Substitutions in a nanobody against an MPN domain-containing protein

The starting design is a nanobody modelled against an MPN domain-containing protein, with its three CDR loops and part of its framework lying across a target helix and the neighbouring strands and loops.

Target: MRIRRLAFEAIQAHGAEGYPNEICGIMLGPLGQGERAVTEVRRARNIIVERSRDRYEIDPLDQIRIQREADAAGLDIVGYYHSHPDHPARASVFDTERAWAGYVYVIVSVENGKPVDANAFVAEKDGGPFHPDALEIT

Starting nanobody: QVQLQESGGGLVQAGGSLRLSCTTSGFDFSRAVNSWFRQAPGEEREFVGRISLSGNRVRYADSVKGRFTISRDNAKNTFYLQMNSLKTEDTAVYYCAALDLGRFRHYWGQGTQVTVSS

The predicted pose of the binder on its target:
């Protein structure tokens, strides 16, 4: 996948601001820039209210709103991101089981409030398995 | 109950065209995002493309870009995949998928076989 530096920095900032809570959001890209090109991101609410280091669920109202905003702006949903506070940027069993084929997933590790690592994944099918996807910041 | 039913598959010569249909029921079509996937024997399932809610945004895999067109008809609750300039490597079972944004659930059809002969 490819992601604009400002969009990637927005993911990192969201992770840092939300620490020690797990945060999530949606990655957007224009048509014609490739299958996995991200130019913008949108924050979403994580409806998992318990403190968790490896679990998230995007509020469906944010999902619908952001899909509609993307359509109006000439963008498409490319994938999703979330943070792992004090946990590696590796997909959990929970993350894998909730993954959908055809989307890219970015996990940012935030240690002691600081973003320290990030990885991208694609699901072979709904529920995984995940395969690493190279994360290129442009 | 949710149902997705693909149709329009079959045997076609290389350079030919097919149009697949995916008829849906059991969810609010207006809140659904359609994706198409394909799987050849012994291969992993491959993303083909995705169409937005309004139908004005379509993302394609590089392998099919410029040859395939995804569309939707909200009046018929149907998604379409138009496949042009078909190649033998397009031979696969094609799957319709729908993401119901209101329920946050992803649904799959049973698939339809497309066979492209040289």
């Amino acid at each position: 996948m490819r992601i604009r530096r400002l969009a990637f920095e927005a993911i990192q900032a969201h992770g840092a601001e939300g620490y020690p809570n797990e945060i999530c959001g949606i990655m957007l890209g224009p048509l014609g820039q490739g299958e996995r090109a991200v130019t913008e991101v949108r924050r979403a609410r994580n409806i998992i209210v318990e403190r968790s280091r490896d679990r998230y669920e995007i509020d469906p109202l944010d999902q619908i709103r952001i899909q509609r905003e993307a359509d109006a702006a000439g963008l498409d949903i490319v994938g999703y991101y979330h943070s792992h506070p004090d946990h590696p940027a590796r997909a959990s069993v929970f993350d894998t089981e909730r993954a959908w084929a055809g989307y890219v997933y970015v996990i940012v590790s935030v240690e002691n409030g600081k973003p320290v690592d990030a990885n991208a994944f694609v699901a072979e099918k709904d529920g995984g398995p995940f395969h690493p996807d190279a994360l290129e910041i442009t | 109950q949710v149902q997705l039913q693909e149709s329009g598959g079959g045997l076609v010569q290389a350079g030919g065209s097919l149009r697949l249909s995916c008829t849906t029921s059991g969810f609010d079509f207006s809140r659904a995002v359609n994706s198409w996937f394909r799987q050849a024997p012994g291969e992993e399932r491959e993303f083909v493309g995705r169409i937005s809610l309004s139908g004005n945004r379509v993302r394609y895999a590089d392998s099919v870009k410029g040859r395939f067109t995804i569309s939707r008809d909200n009046a018929k609750n149907t998604f379409y995949l138009q496949m042009n300039s078909l190649k033998t490597e397009d031979t696969a079972v094609y799957y319709c998928a729908a993401l119901d944004l209101g329920r946050f659930r992803h649904y799959w059809g049973q698939g339809t076989q497309v066979t492209v002969s040289s």

Numbering runs sequentially along each chain and follows no antibody scheme. The binder's V33, L53 and L101 rest on the helix around target Q67, while R50 and R59 in CDR2 form salt bridges with target D76. Binder L99, F104 and H106 in CDR3 gather around target W100, and binder H106 and W108 hydrogen bond to target D126.

All structures and effects described here come from computation and not from experiment. Each design is made from the best one so far, called the parent, and compared with it.

Should L53H be adopted, the target is expected to be held more weakly. In the parent, this CDR2 leucine lies against target Q67 and its backbone hydrogen bonds to target D71. The more polar histidine may fit the helix less well, but the design has no reliable pose in which to check this.

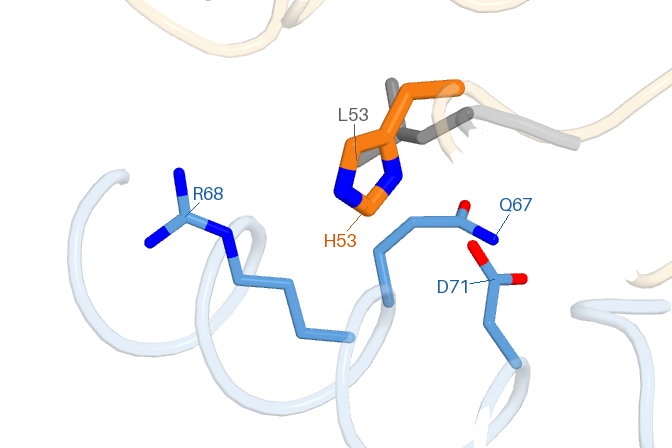
L53H is overlaid on the parent's pose near target Q67, R68 and D71, with the old side chain gray, the new one orange and target residues blue. Each close-up shows one of several predicted models, with close polar atoms joined by dashes; the discussion ignores those that don't recur across predictions.

The takeaway for R50K/G102D is that predicted binding deteriorates. Besides pairing with target D76, binder R50 hydrogen bonds to the backbone of target I77 and G102, a network that lysine may struggle to reproduce. The binder's own G102, in CDR3, only grazes target P60 and I64. The new pose is uncertain, and neither substitution can be blamed alone.

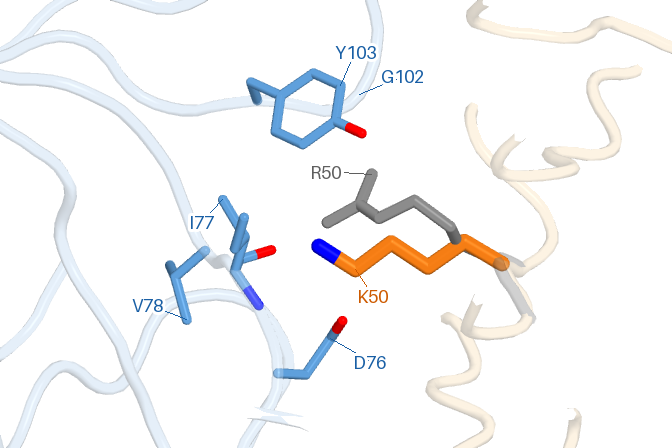
R50K is overlaid on the parent's pose near target D76, I77, G102 and Y103.

What R50N/R59K does to this binder is lower its computed affinity. Both arginines that pair with target D76 are replaced. Asparagine is short and neutral, and lysine keeps the charge with less hydrogen bonding capacity, so a weaker hold on D76 is plausible, although no dependable pose confirms it.

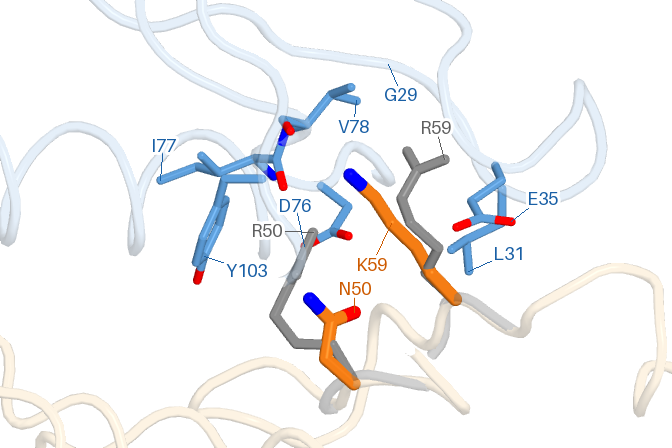
R50N/R59K is overlaid on the parent's pose near target E35, D76 and I77.

The thing to know about V33W/R57G is that it weakens the modelled interaction. In the parent, V33 in CDR1 touches target Q67, and R57 in CDR2 lies along target L31 and G74. Tryptophan could crowd the helix and glycine could forfeit packing, but the effects cannot be separated and the design's placement is uncertain.

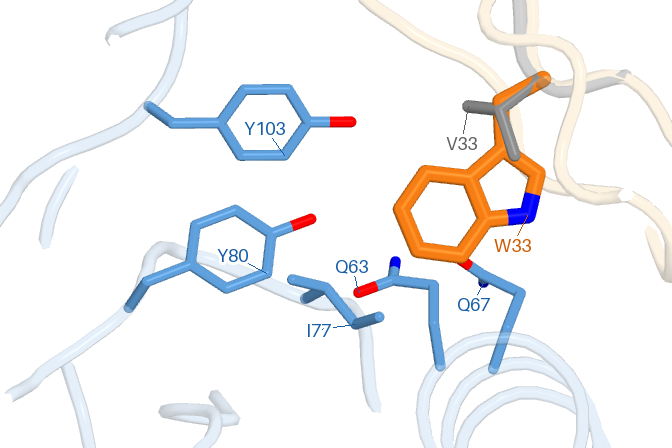
V33W is overlaid on the parent's pose near target Q63, Q67 and Y103.

With R50W/R57T, the target is predicted to be held more weakly. The binder gives up the arginine that bridges to target D76 from position 50 and the one that covers target L31 and G74. Either loss could matter, and the new side chains cannot be placed reliably.

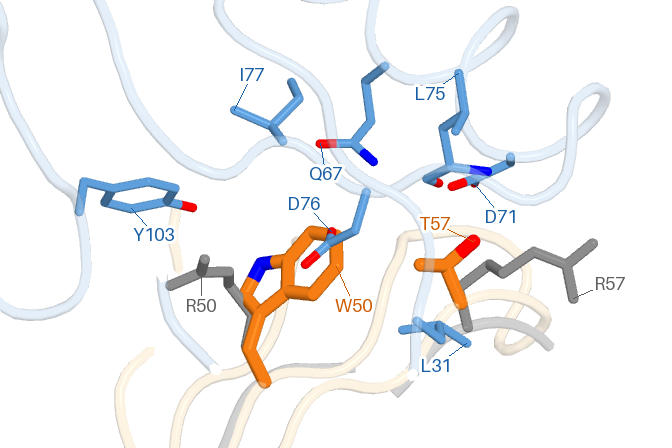
R50W/R57T is overlaid on the parent's pose near target L31, D71 and D76.

For G102K, the takeaway is that computed binding deteriorates. The binder's glycine makes only glancing contact with target P60 and I64, and the lysine design yields no trustworthy pose. The contacts do not explain this result.

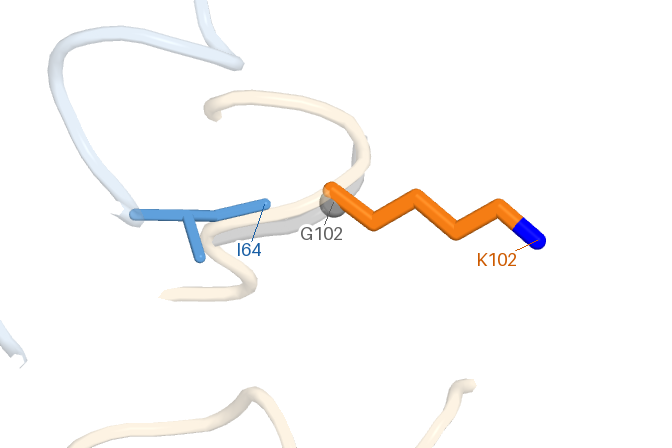
G102K is shown beside target I64.

On its own, R50W lowers the predicted affinity, so it is harmful even without R57T. An indole ring cannot form a salt bridge with target D76 and may be too bulky for the space beside target I77 and Y103. This remains an inference, since the pose is unresolved.

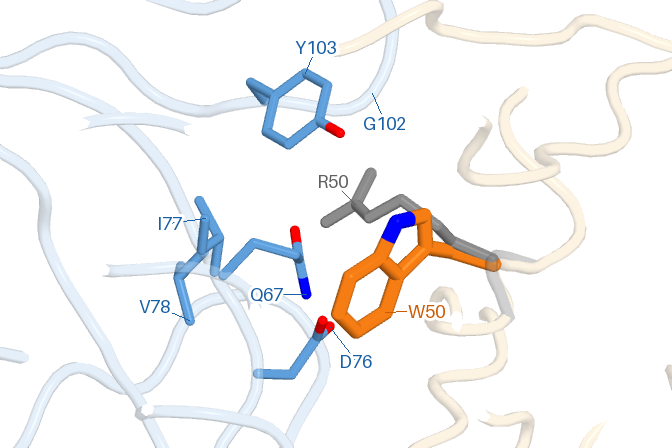
R50W is overlaid on the parent's pose near target D76, I77 and Y103.

The point about R57Y is that it weakens the predicted interaction. A large, rigid ring may be unable to fit against target L31 and G74 where the arginine lies, though the model does not settle where the tyrosine goes.

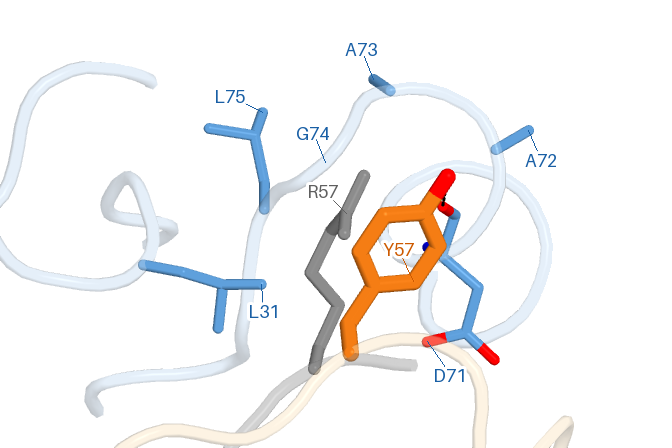
R57Y is shown with target L31, D71 and G74.

Should S52N/R59H be adopted, the target is expected to be held about as tightly. In CDR2, N52 rests against target D71, which serine only brushes. H59 gives up the salt bridge to target D76 and the bond to the target G34 backbone, but it hydrogen bonds to D76 and touches target L31. These gains and losses may cancel, and the starting design remains the parent.

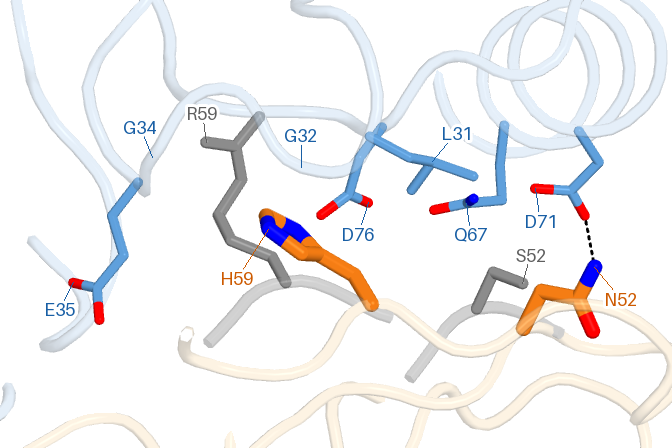
S52N/R59H is shown with target L31, G34, D71 and D76.

The takeaway for R57K/H106A is that modelled binding deteriorates. In the parent, H106 lies against target W100 and hydrogen bonds to target D126. Alanine's methyl group cannot make that bond and offers much less surface, while lysine may be an imperfect stand-in for arginine beside target L31 and G74. With two substitutions and an uncertain pose, the loss cannot be assigned to either.

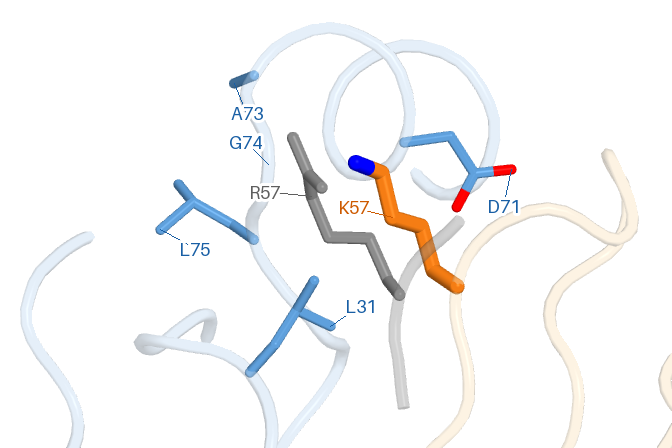
R57K is shown with target L31, D71 and G74.

What F104Q does to this binder is raise its predicted affinity greatly. The parent's CDR3 phenylalanine lies against target Q63 and W100. Glutamine keeps the contact with W100, adds one with target P60 and hydrogen bonds to the backbone of target I58. Elsewhere, binder S54 gains a hydrogen bond to target D71. The likely lesson is that an accessible stretch of backbone rewards an amide, which can bond to it as a phenyl ring cannot. This design becomes the parent.

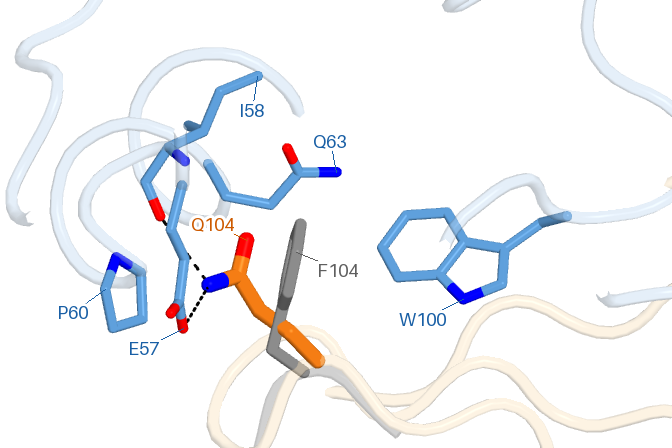
F104Q is shown with target I58, P60, Q63 and W100.

The thing to know about R50V is that it leaves the computed strength of the interaction about the same. The binder, however, sits differently. Where arginine pairs with target D76 and bonds to the backbone of target I77 and G102, valine lies against target P60, L61 and I64. This nonpolar patch may compensate for the lost polar network, so the result does not show that valine can do arginine's job in the original pose. The parent keeps R50.

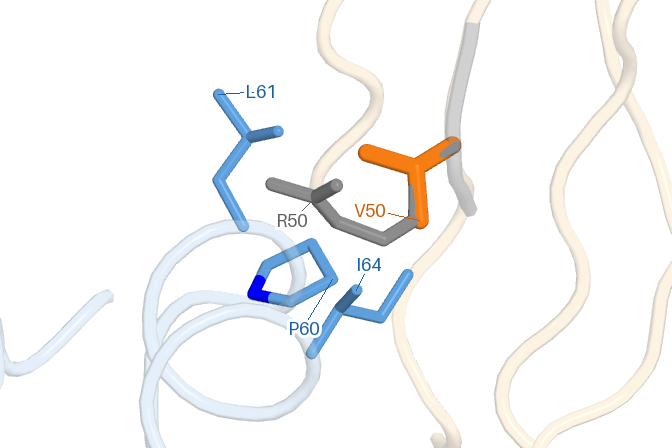
R50V is shown near target P60, L61 and I64, with the parent overlaid on the new pose.

With G102R, the target is predicted to be held about as tightly. The arginine reaches target I64, which glycine hardly meets. Elsewhere, binder K65 gains a hydrogen bond to the backbone of target G32, but binder R31 comes close to the like charge of target R68. These changes may offset one another, though they do not explain why arginine is tolerated where lysine, in an earlier parent, is not. The substitution is not carried forward.

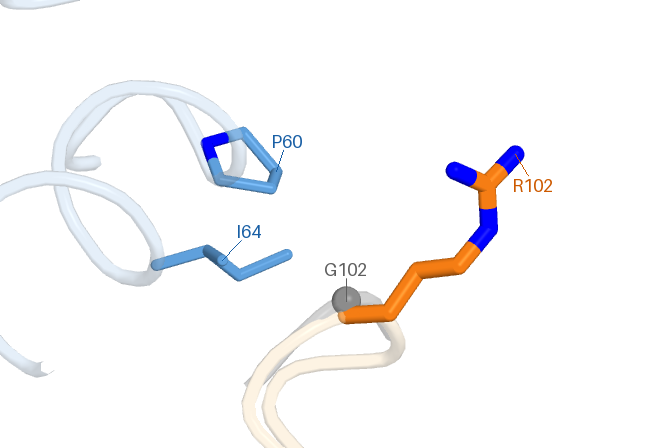
G102R is shown with target P60 and I64.

For R31L/G102L, the takeaway is that predicted binding improves. Neither the parent's R31 in CDR1 nor its G102 in CDR3 does more than skim target I64, whereas both leucines settle against it. Aliphatic side chains suit an isoleucine, and covering this nonpolar spot on the helix from two loops probably accounts for the gain. Neither leucine is tested alone, so the credit belongs to the pair. This design, which also carries F104Q, becomes the parent.

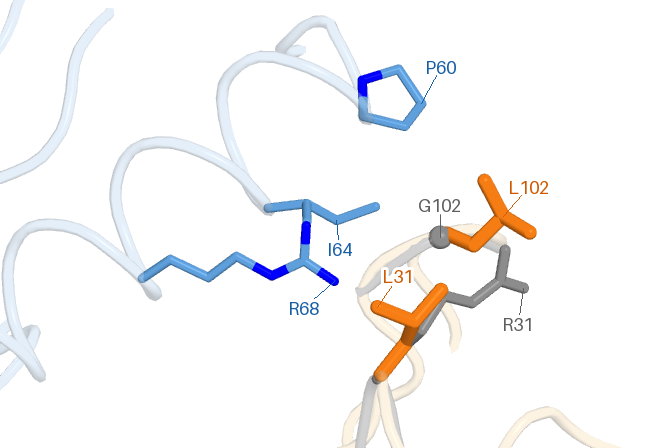
R31L/G102L is shown with target P60, I64 and R68.

What R57N does to this binder is raise its computed affinity. Asparagine makes the same contacts as the arginine in this parent, lying against target L31 and G74 and hydrogen bonding to the backbone of target D71, so the contacts alone do not explain the gain. One possibility is that a compact amide does the same work with less flexibility to lose on binding, and without the bulk of tyrosine. This design becomes the parent.

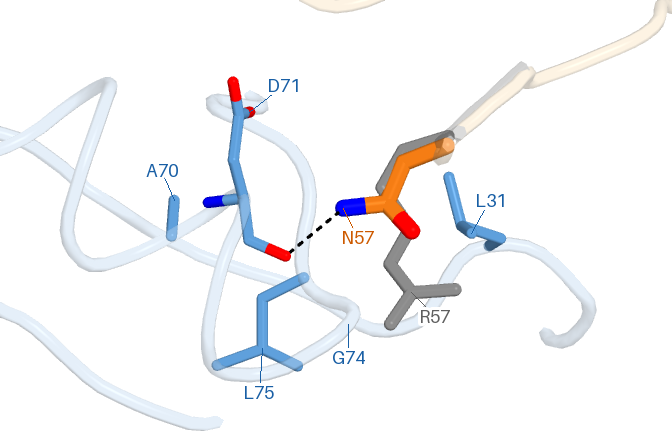
R57N is shown with target L31, D71 and G74.

The point about S54H is that it leaves the predicted interaction essentially unchanged. The parent's CDR2 serine rests on target D71 and bonds to it through the backbone. Histidine keeps only a faint contact with D71, but nearby binder N56 gains a hydrogen bond to that residue's backbone. The loop appears to trade one attachment for another, and the parent keeps S54.

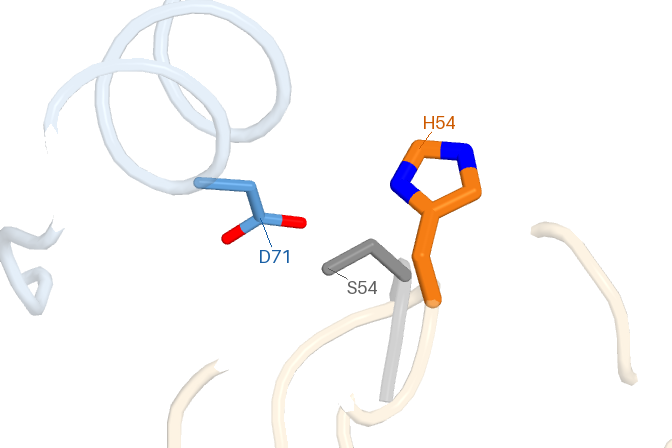
S54H is shown beside target D71.

Should Q104D be adopted, the target is expected to be held more weakly. Aspartate loses glutamine's hydrogen bond to the target I58 backbone and its packing against target P60 and W100. It forms a salt bridge with target R98, but also sits near the negative charge of target E57. In CDR2, binder S52, S54 and N57 gain hydrogen bonds to target D71, while S54 loses its packing there. The new bonds apparently do not repay the losses, which fits a preference at position 104 for a neutral side chain that can donate a hydrogen bond. The parent keeps Q104.

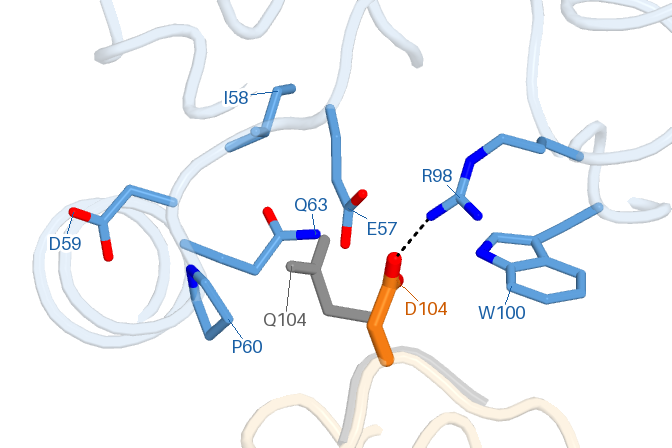
Q104D is shown with target E57, I58, P60, R98 and W100.

The best design overall is R31L/R57N/G102L/F104Q. It is predicted to bind far better than the starting nanobody, and its interface is modelled with confidence.

Final nanobody: QVQLQESGGGLVQAGGSLRLSCTTSGFDFSLAVNSWFRQAPGEEREFVGRISLSGNNVRYADSVKGRFTISRDNAKNTFYLQMNSLKTEDTAVYYCAALDLLRQRHYWGQGTQVTVSS

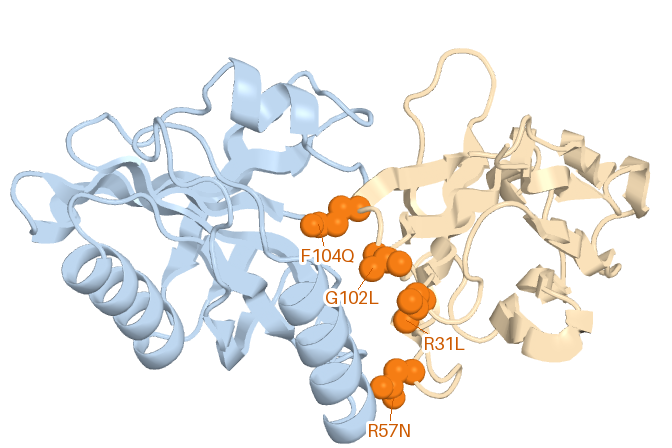
The final complex is shown with the target pale blue, the binder pale orange and the side chains of R31L/R57N/G102L/F104Q as orange spheres.

Against this target, the predictions favor a binder that covers the helix with aliphatic side chains and meets the surrounding backbone and aspartates with hydrogen bonds. On the helix, they favor leucines at binder positions 31, 101 and 102 around target I64, with binder V33 and L53 against target Q67. The clearest single preference is for glutamine at binder position 104, which reaches the target I58 backbone while touching target P60 and W100. A compact amide also suits binder position 57, beside target L31, D71 and G74.

The predictions also favor keeping the existing polar anchors. Binder R50 ties target D76 and the nearby backbone into the interface, and the only replacement that matches it, valine, comes with a different pose. Binder R59 pairs with the same aspartate, although histidine is tolerated there alongside S52N. Binder H106 and W108 bond to target D126, while binder L99 and F37 cover the target loop from W100 to Y103, though none of these four is tested alone.

The substitutions to avoid, by these predictions, are tryptophan at binder position 50, histidine at 53, tyrosine at 57, lysine at 102, and aspartate or a return to phenylalanine at 104. A new salt bridge or hydrogen bond is best judged together with the contacts it displaces and the like charges it brings close.